The target is the transcriptional regulator HTH-type FeoC domain-containing protein from Pseudomonadota.

Target sequence: MILSELRNYLQDKRRVTLNDLVLHFHVDANALRGMLGKWISKGKVRISPAGSNCGSSCCKCDPLLTEIYEWVD

Starting antibody Fv, numbered sequentially along each chain: VH: EVQLVQSGAEVKKPGESLKISCKGSGYTFTSHHIGWVRQMPGKGLEWMGIIVPKYGFTRYSPSFQGQVTISADKSITTAYLQWSSLKASDTAMYYCARRGPHTHYTIDYWGQGTLVTVSS VL: DIVMTQTPLSSPVTLGQPASISCRSSQSLVHSEGYSLLSWLQQRPGQPPRLLIYKASNRDSGVPDRFSGSGAGTDFTLKISRVEAEDVGVYYCMQLIKFPYTFGGGTKVEIK

Predicted complex (target, then binder):
């Protein structure tokens, strides 16, 4: 159930930070990483290379804000 | 119209249990998070925790973890805040609050508040 | 936790004059889509909080246009262009970028 809702949400948003997922579902970040990892291994989701866009000066910001996941059609 | 209607004021003694409620209406209850906020007398607002009613997932602010229990019954569109053993320091106004549409990233509706008074 | 600091603590104003409230966050509130996730709330005496502004500058439905929000990142301002008697109360900023959500300490607006 949570996996299908995570899939639907990610399909709808196309591109979200890990923090967006944590705030939407209020599930532990590591649990979400585990769920996403299953789809990454299947080629359904990828980690976006633009994940360091945390503002103007500090690119070593909170990993929740820099880990960006994209749904792959 | 969206409404969050809370249970009435409570006067309790230390050590007693309490469960207060927040009934949502005028929207799809399972599509929105419900949070609880404490306001101690004459003080500001403190976020206590949140529930995702669709799944029953809860998350607590660190200072409230283990101090209260947040729950919901989606069949009657109601969220709850409960204490197993009240302390005098729990005397406060308690609000439930709804997280608004995803695109707004905000809290858009608040209950009327439940005053809890804990004294011997 | 993200610390939210409001100034001033109290803002006595003459009826019809402007009021300005500052809010500063200990961390950036910028979302990946570029919005700053800061809300302004009003709490009139004896009433629950009410949403005024979301995403730093967007007025909620039914909020008069004398209320405006500005700022981004870590520095934010709420302005009331002409204070009316119904504007008396405590105003809070609130960040929604990271859990736990946190509030500023509040600014009391009162008529002098």
């Amino acid at each position: 159930m949570i996996l299908s809702e995570l899939r639907n949400y990610l399909q709808d948003k196309r591109r979200v930070t890990l923090n967006d997922l944590v705030l939407h579902f209020h599930v532990d970040a590591n649990a979400l990483r585990g769920m996403l990892g299953k789809w990454i291994s299947k080629g359904k989701v990828r980690i976006s290379p633009a994940g360091s866009n945390c503002g103007s000066s500090c690119c070593k910001c909170d990993p929740l804000l820099t880990e960006i996941y994209e749904w792959v059609d | 119209e969206v409404q969050l209607v809370q249970s009435g004021a409570e006067v309790k003694k230390p050590g007693e249990s309490l469960k207060i409620s927040c009934k949502g209406s005028g929207y799809t209850f399972t599509s929105h998070h419900i949070g609880w906020v404490r306001q101690m007398p004459g003080k500001g607002l403190e976020w206590m925790g949140i529930i995702v009613p669709k799944y029953g997932f809860t998350r607590y602010s660190p200072s409230f973890q283990g101090q209260v229990t947040i729950s919901a019954d989606k069949s009657i569109t109601t969220a709850y805040l409960q204490w197993s053993s009240l302390k005098a320091s729990d005397t406060a106004m308690y609000y439930c609050a709804r997280r608004g549409p995803h695109t707004h990233y905000t809290i858009d509706y608040w209950g009327q508040g439940t005053l809890v008074t804990v004294s011997s | 936790d993200i610390v939210m600091t409001q100034t001033p603590l109290s803002s006595p104003v003459t009826l019809g004059q402007p009021a300005s409230i500052s809010c500063r966050s200990s961390q950036s509130l910028v979302h990946s889509e570029g919005y700053s996730l800061l809300s302004w709330l009003q709490q009139r005496p004896g009433q629950p909080p009410r949403l005024l502004i979301y995403k730093a500058s967007n007025r909620d439905s039914g909020v008069p246009d004398r209320f405006s929000g500005s700022g981004a990142g870590t520095d934010f301002t709420l302005k009331i262009s002409r204070v009316e008697a119904e504007d008396v109360g405590v105003y809070y900023c609130m960040q929604l970028i990271k859990f736990p959500y946190t509030f500023g300490g509040g600014t009391k607006v009162e008529i002098k």

All structures and binding effects described here are computed, not measured.

## Design 1

Problem: What do heavy-chain H33Y and Y55V, with light-chain I97V, do to the starting antibody?

Solution: Computed binding goes down. Originally, heavy-chain His33 rests against target His26, heavy-chain Tyr55 covers target Ile2 and Glu5, and the backbone of light-chain Ile97 hydrogen-bonds to target Asn19. The variant cannot be placed reliably, and no single mutation can be blamed.

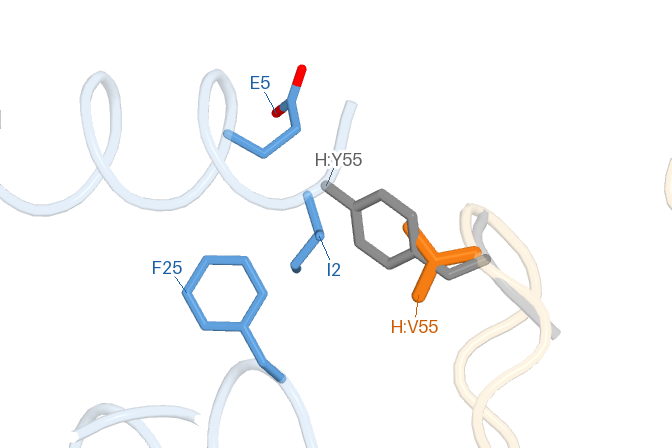
Heavy-chain Y55V is overlaid on the earlier pose, with the old side chain gray, the new one orange, and target Ile2, Glu5 and Phe25 blue. Dashes in these pictures mark polar contacts in a single prediction; the discussion ignores those that don't recur across predictions.

## Design 2

Problem: How does the starting antibody fare with heavy-chain R99K and Y105L plus light-chain Y101D?

Solution: It is a poorer predicted binder. Heavy-chain Arg99 originally hydrogen-bonds to the backbone of target Leu23, light-chain Tyr101 packs against that leucine, and heavy-chain Tyr105 grazes target Lys13. A charged aspartate may suit the nonpolar leucine badly, but no dependable pose emerges to check this.

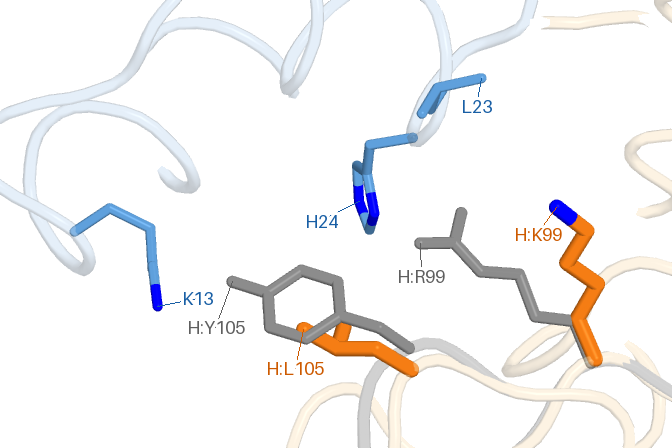
Heavy-chain R99K and Y105L are overlaid on the earlier pose beside target Lys13, Leu23 and His24.

## Design 3

Problem: What happens with heavy-chain Y55G alone, in CDR-H2?

Solution: The mutation is predicted to be deleterious, and the pose becomes uncertain. Glycine has no side chain to replace the ring against target Ile2 and Glu5, so lost packing is a likely cause.

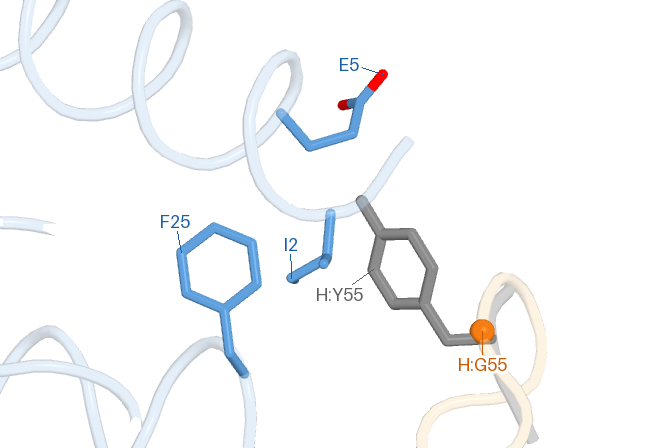
Heavy-chain Y55G is overlaid on the earlier pose beside target Ile2, Glu5 and Phe25.

## Design 4

Problem: What does heavy-chain Y55K do at the same position?

Solution: This variant is predicted to bind more weakly, so the starting antibody remains the current lead. Lysine could in principle pair with target Glu5, but no reliable pose supports that. The site seems to prefer tyrosine's broad ring to a flexible, charged chain.

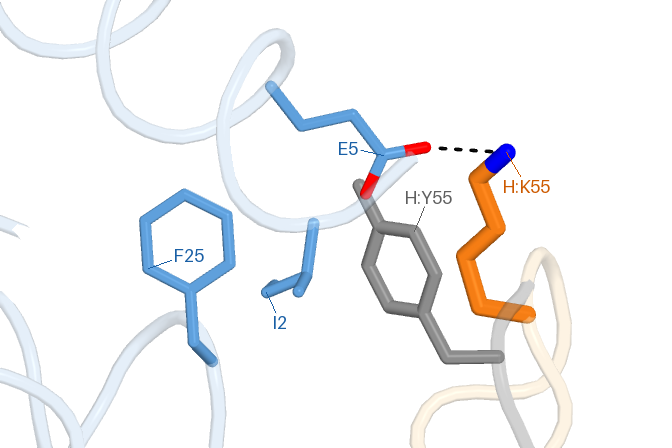
Heavy-chain Y55K is shown with target Ile2, Glu5 and Phe25.

## Design 5

Problem: What follows from heavy-chain H102D, in CDR-H3?

Solution: Computed binding goes up, and this becomes the current lead. Where histidine only brushes target His24, aspartate hydrogen-bonds to target Tyr9 and His24, suggesting that this polar patch suits an acceptor. Heavy-chain Tyr105 also gains a hydrogen bond to target Asp20, while light-chain Glu33 loses its salt bridge with target Lys13.

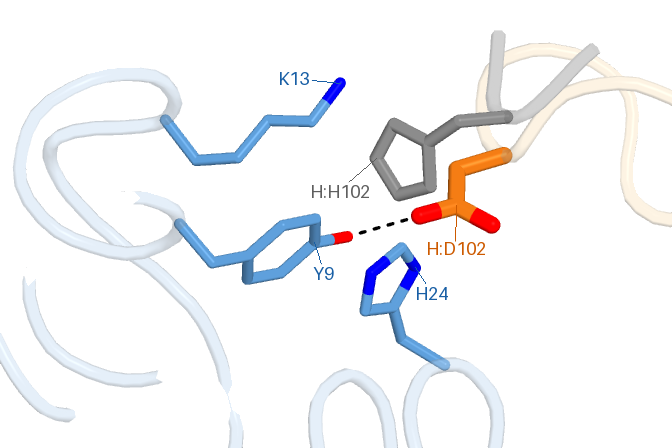
Heavy-chain H102D is shown with target Tyr9, Lys13 and His24.

## Design 6

Problem: How does light-chain F99H, in CDR-L3, compare with the current lead?

Solution: It is a poorer predicted binder. Phenylalanine's packing against target His26 gives way to a hydrogen bond. Heavy-chain His33 also bonds to target His26 but loses its hold on target His24, and heavy-chain Tyr105 loses its bond to target Asp20. These losses apparently outweigh the gains.

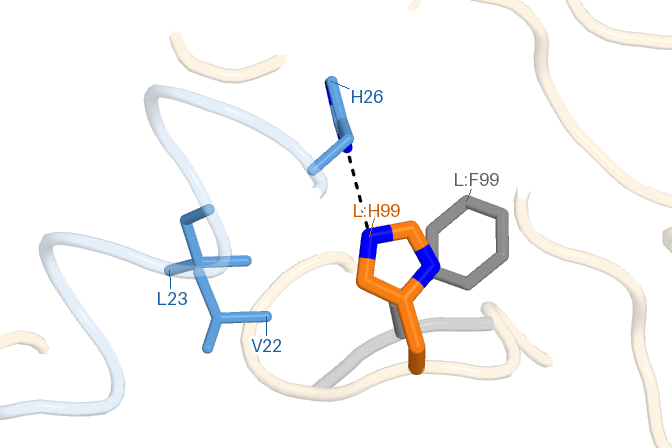
Light-chain F99H is shown with target Val22, Leu23 and His26.

## Design 7

Problem: What is the effect of pairing heavy-chain H33N and R99L?

Solution: The pair is predicted to be deleterious. Heavy-chain His33 packs against target His24 and bonds to its backbone, whereas asparagine only skims target His24 and His26. Leucine drops arginine's bond to the target Leu23 backbone. The pose shifts: light-chain Ser32 gains a hydrogen bond to target Asp20, but the heavy chain loses those to target Tyr9 and Asp20.

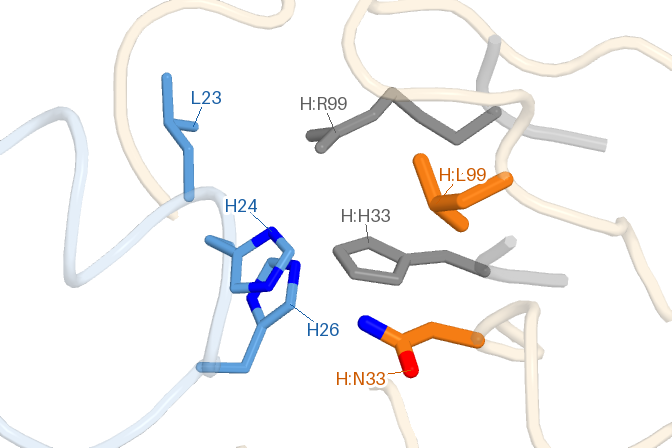
Heavy-chain H33N and R99L are shown with target Leu23, His24 and His26.

## Design 8

Problem: What does heavy-chain R99L, in CDR-H3, do by itself?

Solution: Computed binding falls sharply, leaving no trustworthy pose. Leucine's side chain cannot donate arginine's hydrogen bond to the target Leu23 backbone, and the current lead may have nothing to compensate.

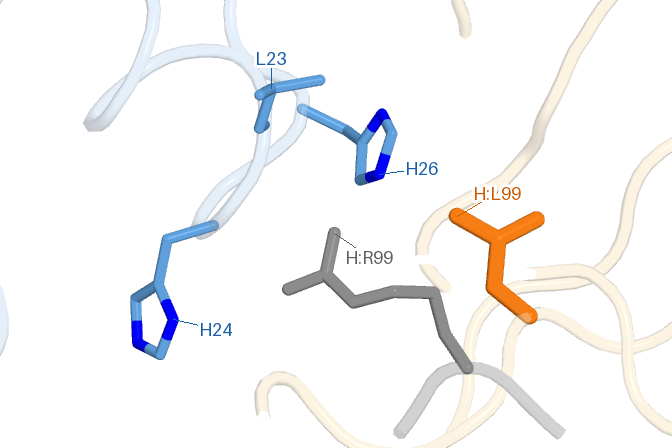
Heavy-chain R99L is shown with target Leu23, His24 and His26.

## Design 9

Problem: What happens with light-chain S28I, in CDR-L1?

Solution: The mutation is predicted to be roughly neutral and is not kept. Neither serine nor isoleucine touches the target consistently, which probably explains the indifference.

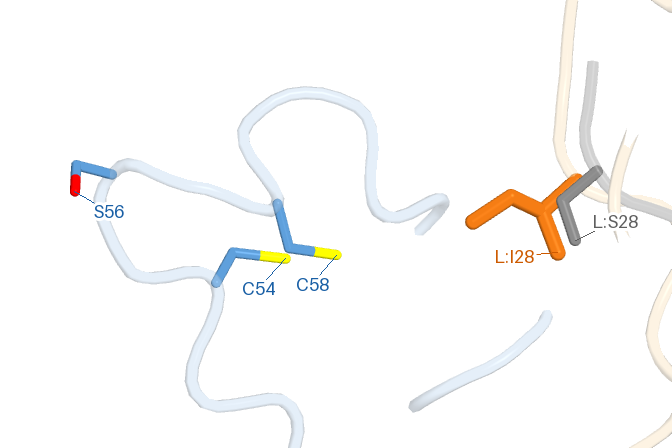
Light-chain S28I is shown with target Cys54, Ser56 and Cys58.

## Design 10

Problem: How does the current lead respond to heavy-chain V52T, in CDR-H2?

Solution: It is predicted to bind more tightly, and the mutation is kept. Valine packs against target His26, while threonine hydrogen-bonds to it. Adding a hydroxyl at nearly the same size plausibly helps, even though heavy-chain His33 loses its bond to the target His24 backbone and heavy-chain Lys54 its salt bridge with target Glu5.

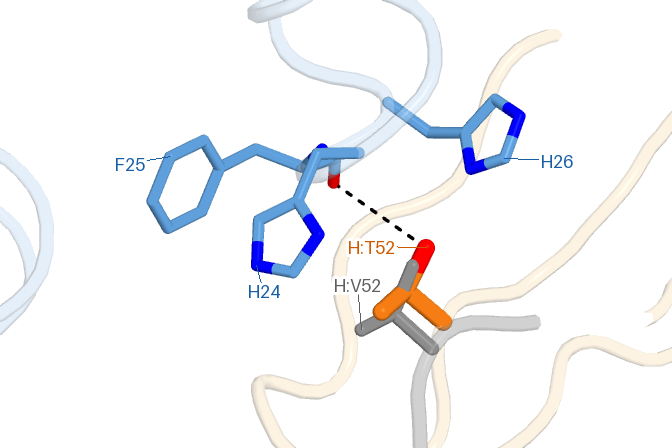
Heavy-chain V52T is shown with target His24, Phe25 and His26.

## Design 11

Problem: What comes of combining heavy-chain P53I with light-chain F99T?

Solution: The result is a better predicted binder, and both mutations carry forward. Heavy-chain position 53 has no lasting target contact before or after. Light-chain Phe99 by now only grazes target Leu23 and His26, and threonine similarly grazes target Val22 and His26. These contacts do not explain the gain, and neither mutation can be credited alone.

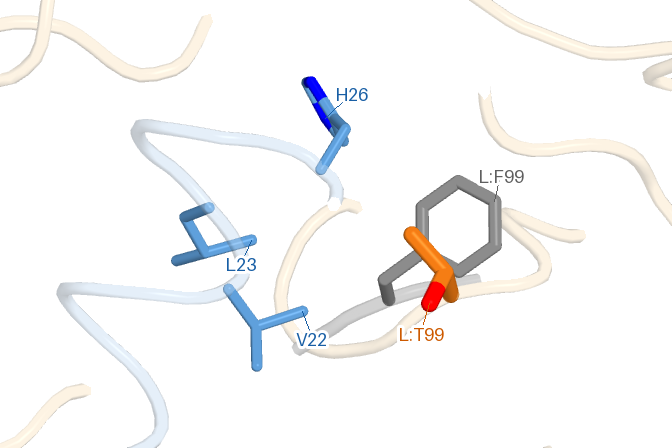
Light-chain F99T is shown with target Val22, Leu23 and His26.

## Design 12

Problem: What do heavy-chain R99L and G100I do together with light-chain L96N?

Solution: The combination is predicted to be beneficial and becomes the current lead. Arginine's bond to the target Leu23 backbone disappears, neither new heavy-chain residue steadily touches the target, and light-chain position 96 still just brushes target Leu23.

Elsewhere, heavy-chain His33 leaves target His26 to bond with the target His24 backbone, and the backbone of heavy-chain Pro101 also bonds to target His24. Heavy-chain Thr52 loses a bond to the target Phe25 backbone but gains packing against target His26. This rearrangement may offset the missing arginine. R99L alone is strongly deleterious in the earlier prediction, so its effect appears to depend on context.

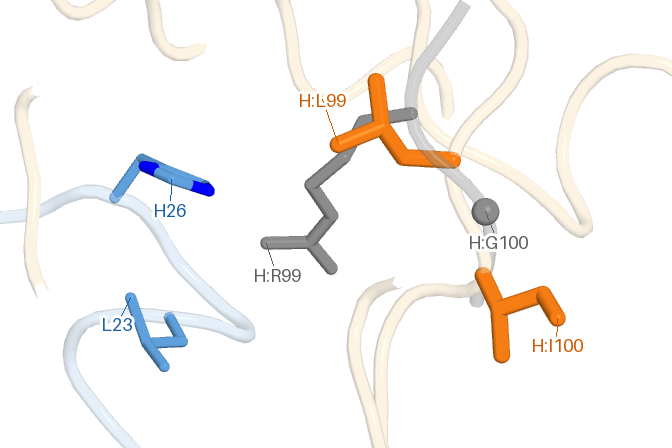
Heavy-chain R99L and G100I are shown with target Leu23 and His26.

## Design 13

Problem: What is the effect of heavy-chain Y105T, in CDR-H3?

Solution: The variant is predicted to bind far more weakly. Tyrosine hydrogen-bonds to target Asp20 and lies against both it and target Leu23. Threonine keeps only the leucine contact, probably because it is too short to span the pair. Heavy-chain Asp102 also stops packing against target Lys13.

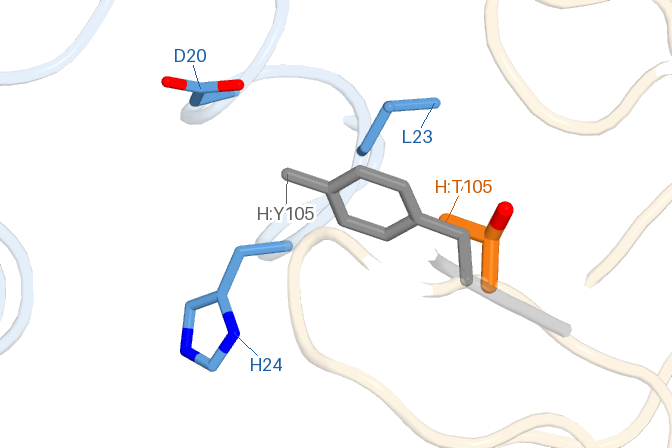
Heavy-chain Y105T is shown with target Asp20, Leu23 and His24.

## Design 14

Problem: How do heavy-chain I50R and Y105F fare alongside light-chain H31F?

Solution: Computed binding goes down steeply. In the current lead, heavy-chain Ile50 sits against target His26, while heavy-chain Tyr105 and light-chain His31 hydrogen-bond to target Asp20. Phenylalanine cannot make those bonds, and arginine adds length and charge at a packing site. Any of these could contribute, but the variant has no reliable pose.

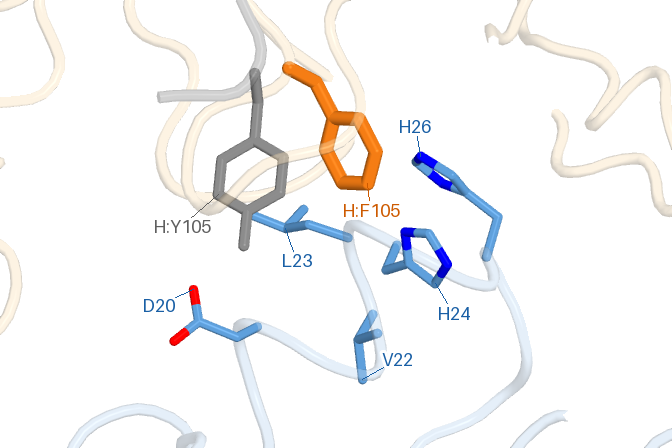
Heavy-chain Y105F is overlaid on the earlier pose beside target Asp20, Val22, Leu23, His24 and His26.

## Design 15

Problem: What follows from heavy-chain T52L, in CDR-H2?

Solution: It is a much poorer predicted binder and cannot be placed with confidence. Threonine fits against target Phe25 and His26. Since valine also packs at this site, leucine's greater size or different branching probably matters beyond the lost hydroxyl.

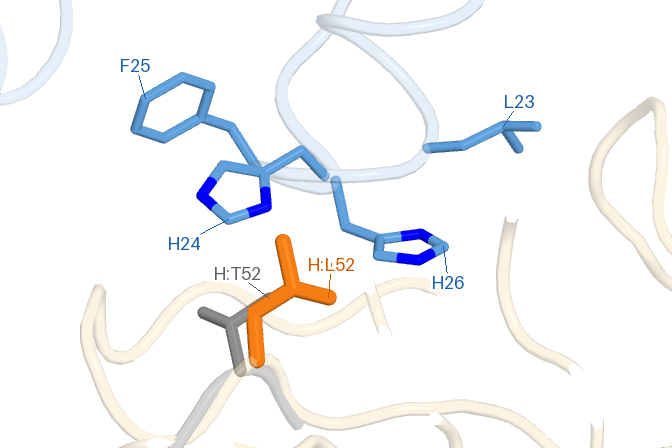
Heavy-chain T52L is overlaid on the earlier pose beside target Leu23, His24, Phe25 and His26.

## What the predictions favor

Design 12 is the best overall and is predicted to bind far more tightly than the start, though confidence in its modelled interface is moderate. It carries heavy-chain V52T, P53I, R99L, G100I and H102D, with light-chain L96N and F99T.

Final sequence: VH: EVQLVQSGAEVKKPGESLKISCKGSGYTFTSHHIGWVRQMPGKGLEWMGIITIKYGFTRYSPSFQGQVTISADKSITTAYLQWSSLKASDTAMYYCARLIPDTHYTIDYWGQGTLVTVSS VL: DIVMTQTPLSSPVTLGQPASISCRSSQSLVHSEGYSLLSWLQQRPGQPPRLLIYKASNRDSGVPDRFSGSGAGTDFTLKISRVEAEDVGVYYCMQNIKTPYTFGGGTKVEIK

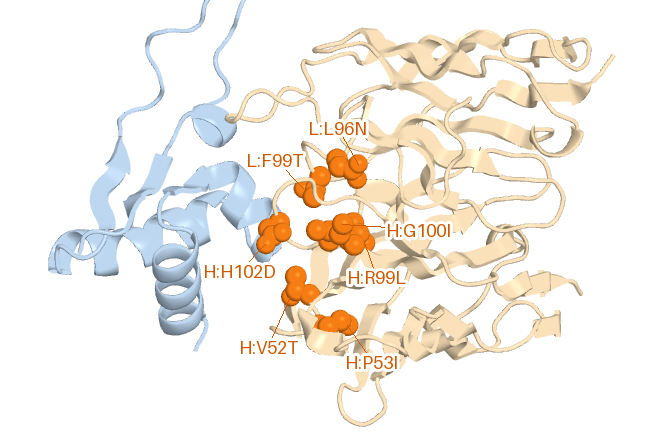
The whole final complex shows the target in pale blue and the binder in pale orange, with side chains that differ from the start as orange spheres.

The predictions favor a binder that grips the target from Asn19 to Val27. Target Asp20 and Leu23 suit rings that can both pack and donate hydrogen bonds: heavy-chain Tyr105 spans the pair, light-chain His31 bonds to the aspartate, and light-chain Tyr101 covers the leucine. Heavy-chain His33 and the heavy-chain Pro101 backbone hold target His24. An acidic side chain is favored at heavy-chain position 102, where aspartate ends up in a salt bridge with target Lys13.

Beside target Phe25 and His26, a small, polar threonine is preferred at heavy-chain position 52. Aromatic heavy-chain Tyr55 covers target Glu5, His24 and Phe25, while heavy-chain Phe57 meets target Ile2 and Val27. Other contacts persist without being tested singly: heavy-chain Ile50 and Arg59 against target His26, the light-chain Ile97 backbone with target Asn19, and light-chain Lys98 with target Asp62.

In the heavy chain, the predictions argue against shortening Tyr105, removing the Tyr55 ring, placing bulky leucine at position 52, or making R99L without accompanying changes. They also caution against a new hydrogen bond that comes at the cost of established contacts, as with light-chain F99H.